Designing a minibinder against an anti-sigma factor antagonist from Umezawaea

This site on the Umezawaea anti-sigma factor antagonist mixes nonpolar side chains with hydroxyls, exposed backbone and charges. A binder must cover the greasy parts without leaving polar groups cut off from both water and partners. All structures and binding outcomes here are computed predictions, not measurements.

Target sequence: MSEGSATPNTAVITTEYRGDVPVVHCSGEVDMLSAAELGEEFDRLLESGPPAVVIDLGEVAFFGSSGISALVDAQKGADGHGIRLAVVTKGRPVLRPLESTLVDRVLTLCATVDEALEATARPDDAVSR

Starting binder: SKMSIDELIRAQARKAAEAIRNANGDEDDEDLIDELQQLIALLILLLNKYVRGRRRRRARDDD

Folding the sequences together gives this model.
């Protein structure tokens, strides 16, 4: 277990704030339990009413169907609360399965956290154009 | 530009049906089989959540 403690299969999920916007960082392998934890964290954040939420998957090494389903749920939850959601990934472990399952078409995908923060800063299309 | 979830589920179902129709059996591309399995697994999860989720949400509201 202690052999290279940074190598467990378990995903690590942490939340930090950039201004008023929570950024949920995931790293490692997202399995069924980790996907549930991500969903619970996201639901908690929606209840607090932030202007937006960013989910950063840039360090995820594996992203299975449970994780993809959690992202669909997150988008639906964000829409229901009127909160903008952006998902950060540029790596093939996440982007490839999102494309293969067509879920990329229901998400706002960004390459960096800074890009995601900009994409969610103005949720009113009529004003920001 | 973003699909609704209903549109997503329909597109996934069509893609799975197409992949099954094009699968030629024993020596087919392993990547295509893996993608099909993942797509079907996700489709099952989304159907359970959105059909059962609507029913569970209604049951919770009735409580």
């Amino acid at each position: 277990m202690s052999e290279g403690s940074a190598t467990p299969n378990t995903a690590v999920i942490t939340t930090e704030y950039r201004g008023d916007v929570p950024v949920v960082h995931c790293s490692g392998e997202v399995d069924m339990l980790s996907a549930a934890e991500l969903g619970e964290e996201f639901d908690r954040l929606l209840e607090s009413g932030p202007p937006a939420v960013v989910i950063d998957l840039g360090e995820v090494a594996f992203f299975g169907s449970s994780g993809i389903s959690a992202l669909v749920d997150a988008q639906k939850g964000a829409d229901g609360h009127g909160i903008r959601l952006a998902v950060v990934t540029k790596g093939r472990p996440v982007l490839r399965p999102l494309e293969s399952t067509l879920v990329d078409r229901v998400l706002t995908l960004c390459a960096t956290v800074d890009e995601a923060l900009e994409a969610t800063a103005r949720p009113d299309d009529a004003v920001s154009r | 530009s973003k699909m609704s979830i209903d549109e997503l589920i329909r597109a996934q179902a069509r893609k799975a049906a197409e992949a099954i129709r094009n699968a030629n059996g024993d020596e087919d591309d392993e990547d295509l089989i893996d993608e099909l399995q993942q797509l079907i697994a996700l489709l099952i999860l989304l159907l359970n959540k959105y059909v059962r989720g609507r029913r569970r949400r209604r049951a919770r509201d009735d409580d």

Initially, the binder's first helix lays L8 against target L102, V103 and V106, while its Q12 and K15 hydrogen-bond to the target backbone. The second helix sets L42 against target I68, S69 and T101, and its K49 forms a salt bridge with target D73. Every substitution is made in the template, meaning the best binder so far.

1. Q: Following S1→W + K2→T + A41→T, how does predicted binding compare with the template's? A: It is far worse. In the template, K2 rests on target L107, while S1 and A41 only graze target R105 and S65, respectively. The variant cannot be placed reliably, so its contacts offer no explanation. The starting design stays.

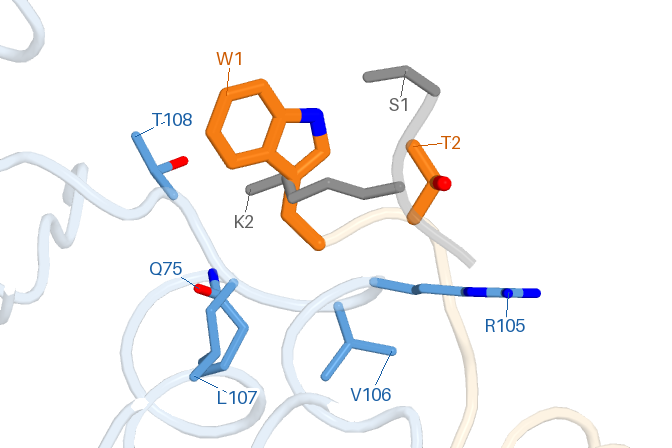
K2→T and S1→W overlaid on the earlier pose near target R105, V106 and L107, with old side chains gray, new ones orange and target residues blue. Dashes in these pictures mark polar contacts in a single prediction; the text follows the consensus of the predictions, so the two can differ.

2. Q: Is K2→P + S4→D best tagged better, worse or tie? A: Better, by prediction. Binder position 2 moves from target L107 to D79, and position 4 loses its faint touch on target V106. Binder M3 leaves target R105 to lie against V72 and K76 and make a backbone hydrogen bond to D79. Proline's restricted backbone may favor this arrangement, though neither substitution is tested alone. Both enter the template.

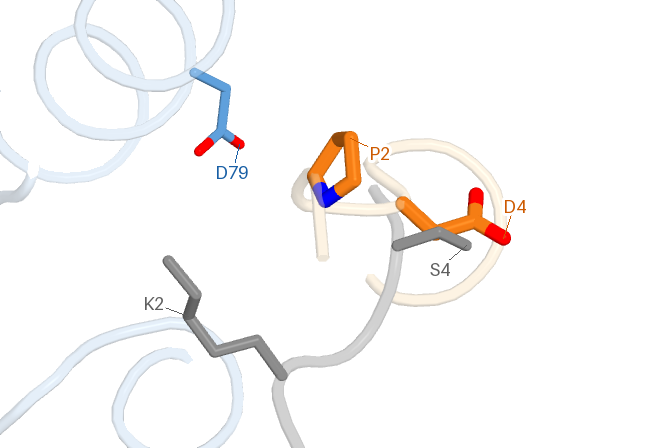
K2→P and S4→D near target D79, with the old binder overlaid on the new pose.

3. Q: Is P2→Y + Q38→L + L45→I beneficial, detrimental or neutral? A: Strongly detrimental, as modelled. Binder P2 ordinarily meets target D79, and binder L45 meets target S65. Binder Q38 has a backbone hydrogen bond with target S65 and touches I68 and P97. No dependable pose emerges to show which change matters, and the template stands.

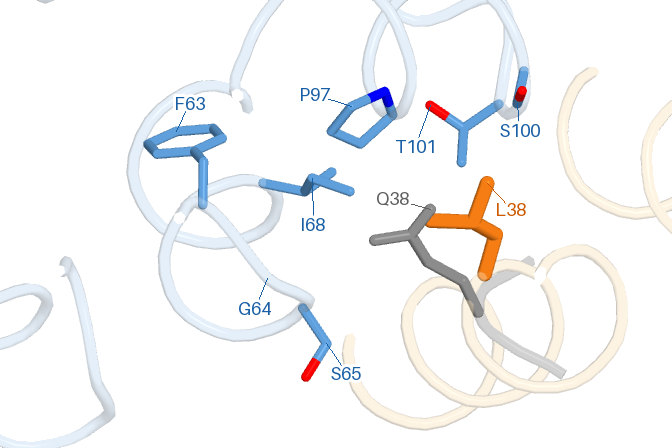
Q38→L among target S65, I68, P97 and T101.

4. Q: Following M3→R + Q38→E + L45→F, how does the binder compare? A: It is predicted to bind far worse. The template's M3 lies against target V72, Q75, K76 and V106, and its Q38 against target I68 and P97. Placing charges on these partly nonpolar surfaces may be costly, as may a ring beside target S65, but the variant's placement is uncertain. Nothing is kept.

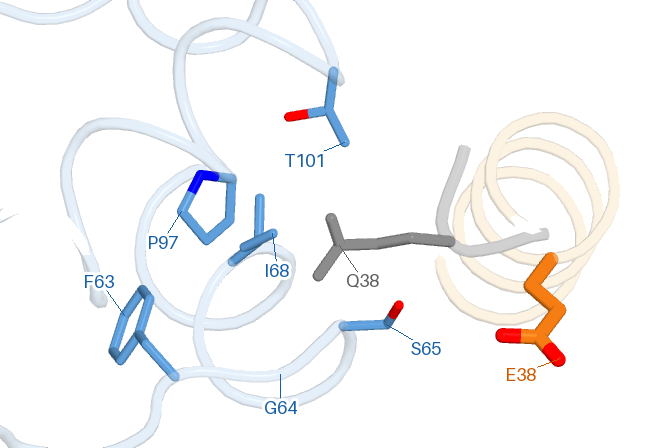
Q38→E overlaid on the earlier pose near target S65, I68 and P97.

5. Q: Which tag fits I5→P + L45→H: better, worse or tie? A: Worse, by a large predicted margin. Beforehand, binder I5 just brushes target V72, and binder L45 rests on target S65. Proline could disturb the first helix, but without a trustworthy pose or separate tests, that remains a guess. The template is unchanged.

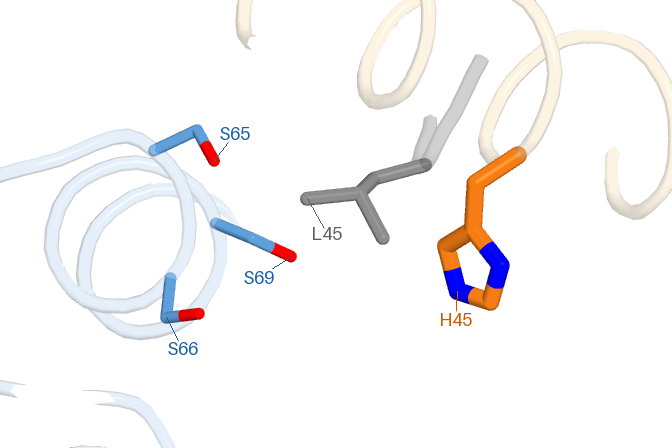
L45→H beside target S65, S66 and S69.

6. Q: Which label suits M3→L + A19→L + N22→E: beneficial, detrimental or neutral? A: Beneficial, in the prediction. Binder L3 retains methionine's contacts with target Q75, K76, V106 and D79, but not V72. Binder I5 gains target K76, while binder E35 loses its salt bridge to target R96. Positions 19 and 22 have no lasting contact before or after, so the interface does not clearly explain the gain. All three substitutions carry forward.

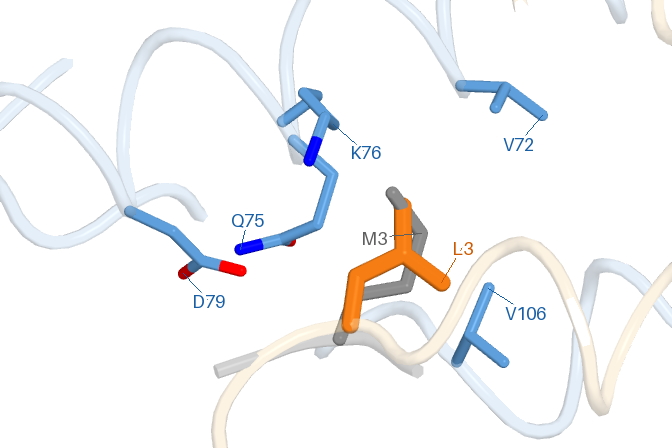
M3→L among target V72, Q75, K76, D79 and V106.

7. Q: After P2→N + L46→E + Y50→R, how does binding compare? A: It is computed to be far worse. Binder L46 covers target V72, whereas E46 puts a negative charge near target D73, probably repelling it. Binder Y50 hydrogen-bonds to target D73 and leans on K76, whereas R50 finds no steady partner. Position 2 skims target D79 either way. The template stays.

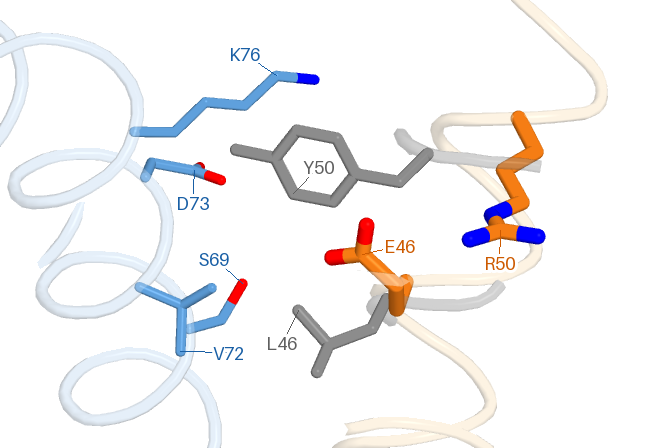
Y50→R and L46→E near target V72, D73 and K76.

8. Q: Better, worse or tie for L3→N + A11→K + K15→Y? A: Far worse, as predicted. Binder A11 only grazes target L102, but binder K15 rests on it and hydrogen-bonds to the backbone of target S100. Tyrosine may not reproduce that bond, and asparagine may poorly replace L3 against target V106. No reliable pose confirms either idea, and all three are dropped.

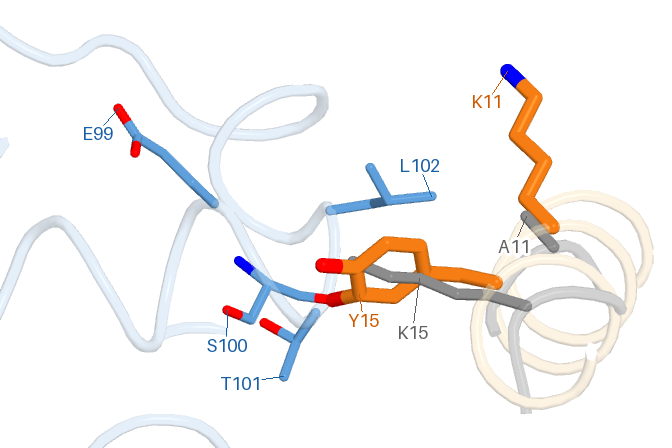
K15→Y and A11→K beside target S100, T101 and L102.

9. Q: Is L8→V + E35→S + Q38→Y beneficial, detrimental or neutral? A: The prediction is strongly detrimental. In the template, L8 touches target L102, E35 touches target S100, and Q38 meets target S65 and P97. Valine and serine may fall short while tyrosine crowds its neighbors, although the new pose is unresolved. The template holds.

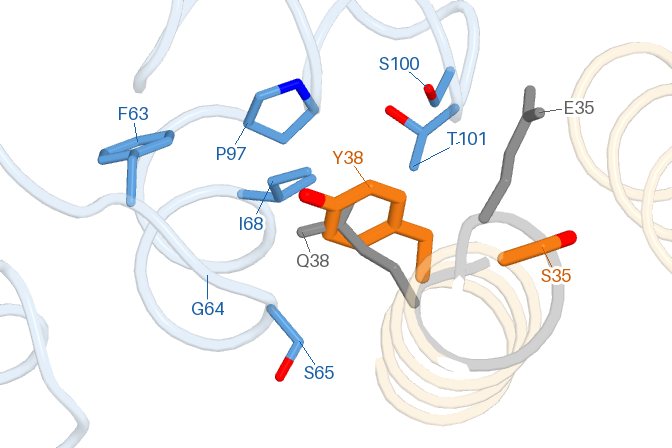
Q38→Y and E35→S near target S65, P97 and S100.

10. Q: With P2→F + K15→N + L42→F, how does the binder compare? A: Its expected binding is far worse. Binder L42 fits against target I68, S69 and T101, where phenylalanine may be too bulky. Asparagine may also be too short to preserve binder K15's bond to target S100. The variant has no convincing placement and is set aside.

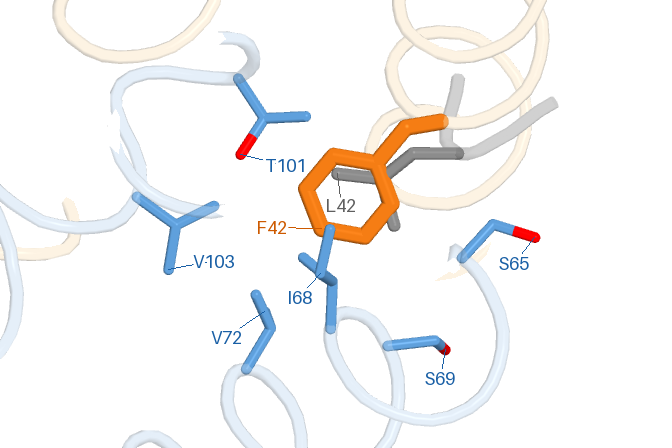
L42→F among target I68, S69, V72 and T101.

11. Q: Does L8→I + K15→V + L45→Y earn better, worse or tie? A: Worse, by a wide computed margin. The template's L8 and K15 both touch target L102, and its L45 spans target S65 and S69. Valine cannot make lysine's side-chain hydrogen bond, and the other changes alter shape. With no reliable pose, the cause stays open. None carries forward.

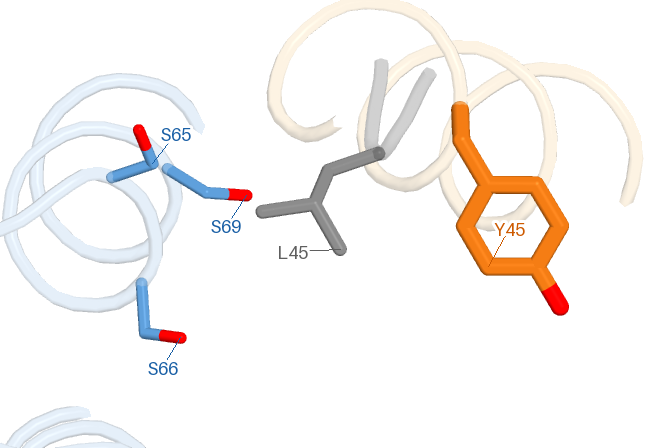
L45→Y overlaid on the earlier pose beside target S65, S66 and S69.

12. Q: Beneficial, detrimental or neutral for L45→H + Y50→A? A: Strongly detrimental, as modelled. Binder H45 keeps target S69 but loses S65, and binder A50 gives up tyrosine's contacts with target D73 and K76. Binder I5 also releases target K76, and binder Q38 loses its hold on target S65 and P97. Removing tyrosine is a plausible cause, echoing trial 7, but is not isolated. The template remains.

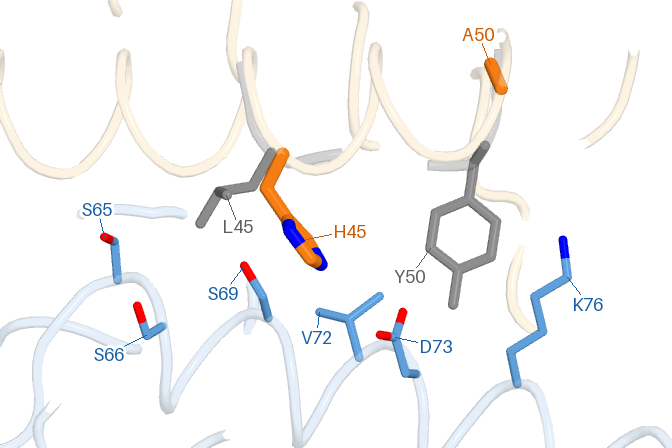
L45→H and Y50→A near target S65, S69, D73 and K76.

13. Q: Following L8→Q + Q12→H + K49→L, how does binding compare? A: It is predicted to be far worse. Leucine cannot replace binder K49's salt bridge to target D73 or its hydrogen bond to target S69. Binder Q12's bond to the backbone of target T101 is also at risk, and position 8 turns polar beside target L102. Any could contribute, as no clear pose results. Nothing is adopted.

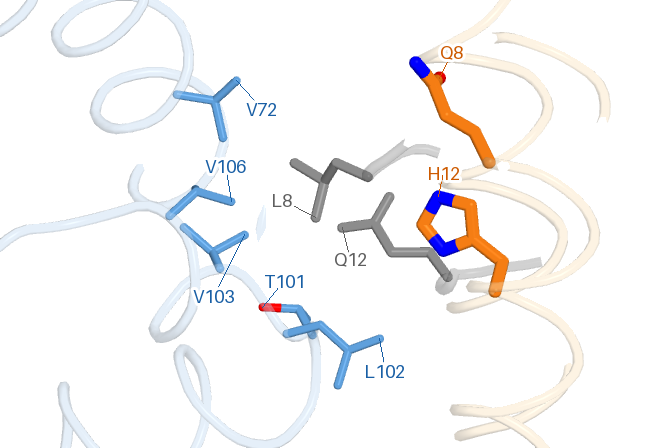
L8→Q and Q12→H overlaid on the earlier pose near target T101, L102 and V106.

14. Q: Is L3→V + L8→K + E35→H better, worse or a tie? A: Far worse, by prediction. Lysine brings charge to where binder L8 meets target L102, a likely mismatch. The contacts of binder L3 with target Q75, K76 and V106, and of binder E35 with target S100, may suffer too. The variant's position is uncertain, and the template stands.

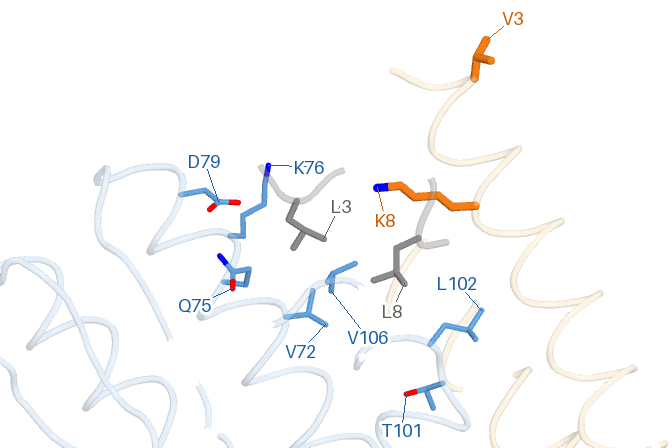
L3→V and L8→K overlaid on the earlier pose near target Q75, K76, L102 and V106.

15. Q: Which label fits Q38→L + L42→V + L45→H: beneficial, detrimental or neutral? A: Beneficial, as computed. Binder L38 trades a backbone hydrogen bond with target S65 for broader packing across G64, S65, P97 and T101. Binder V42 keeps target I68 and T101 and exchanges S69 for S65. Binder H45 leaves target S65, stays on S69 and hydrogen-bonds to D73. Meanwhile, binder L3 loses target K76, and binder K49 its bond to target S69. L38 and H45 each appear in much poorer variants, so context seems to matter; perhaps the smaller valine makes room for them. All three join the template.

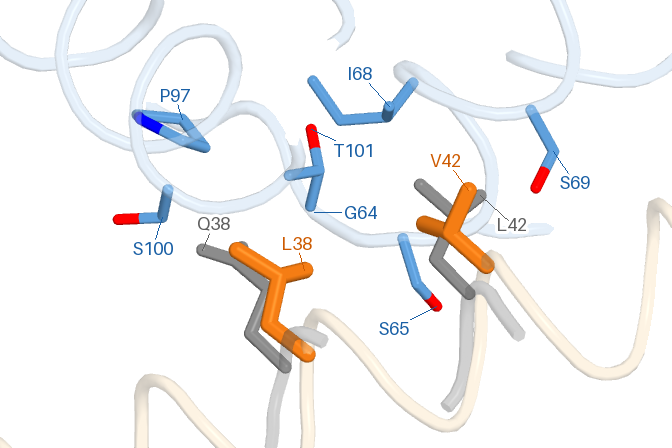
Q38→L and L42→V among target G64, S65, I68, P97 and T101.

16. Q: After P2→K + D4→T + A11→L, how does the binder compare? A: It is expected to bind comparably. Position 2 shifts from target D79 to V106 and L107, while binder L3 leaves target Q75, D79 and V106 for R105. Binder T4 and L11 make only glancing contacts, and binder L38 gains target I68. Gains and losses apparently balance, so the template stays.

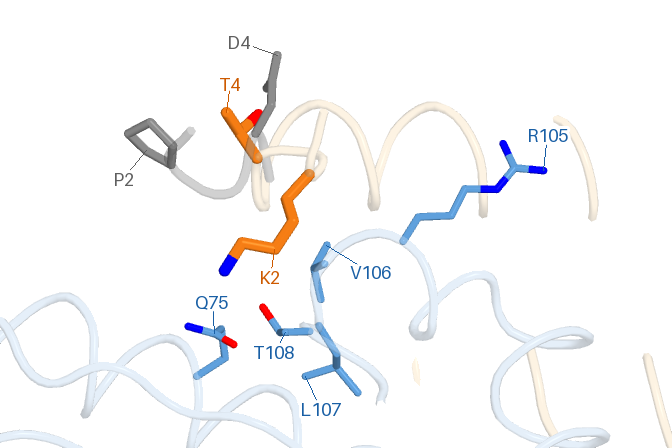
P2→K and D4→T near target R105, V106 and L107, with the old binder overlaid on the new pose.

17. Q: Better, worse or tie for P2→K + Q37→R? A: A predicted tie. Lysine touches target D79 more lightly than proline does, and binder L3 regains target K76. Position 37 has no steady partner in either form, which may explain its tolerance. Neither substitution is kept.

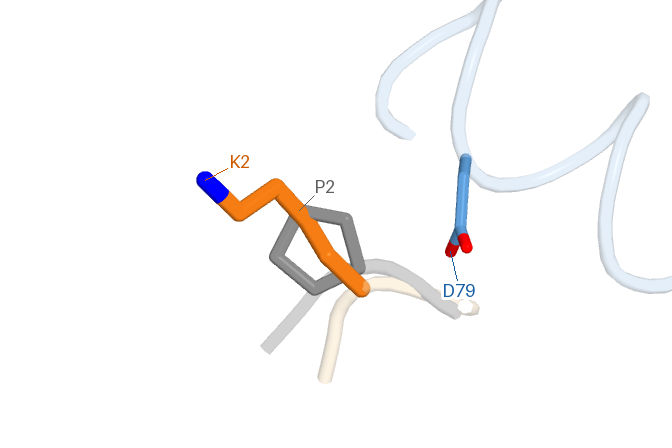
P2→K beside target D79.

The best design comes from trial 15 and is predicted to bind far better than the start, with a confidently modelled interface. It carries K2→P + M3→L + S4→D + A19→L + N22→E + Q38→L + L42→V + L45→H.

Final binder: SPLDIDELIRAQARKAAELIREANGDEDDEDLIDELQLLIAVLIHLLNKYVRGRRRRRARDDD

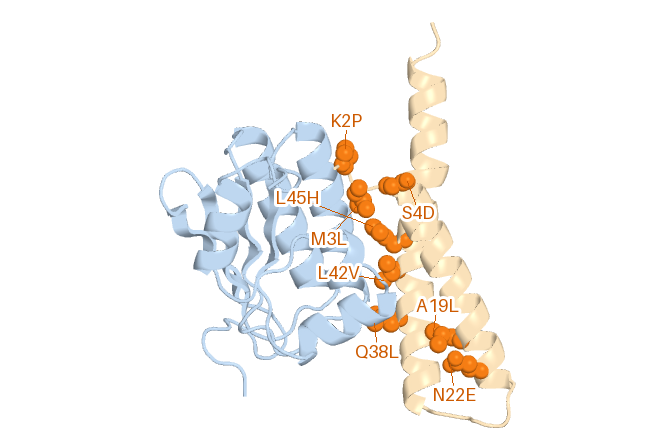
The final complex, with the target pale blue, the binder pale orange and side chains that differ from the start as orange spheres.

For this target, the predictions favor aliphatic side chains of modest size at the center. Binder L8 covers target V72, L102 and V106, and binder L46 shares target V72. Binder L38, L39 and V42 gather around target T101. Near the binder's N-terminus, P2, L3 and I5 meet target Q75, K76, D79 and V106, although lysine is also tolerated at position 2.

Around that center, the predictions favor polar partners. Binder Q12 and K15 hydrogen-bond to the backbone of target T101 and S100, respectively, and binder E35 also bonds to target S100. Binder H45, K49 and Y50 offer target D73 hydrogen bonds and a positive charge.

The predictions disfavor variants with an acid at binder position 46, polar residues at 8, large aromatic rings at 38, 42 or 45, or replacements for L8, K15, K49 or Y50. Because every trial combines substitutions, these preferences are inferences from combinations.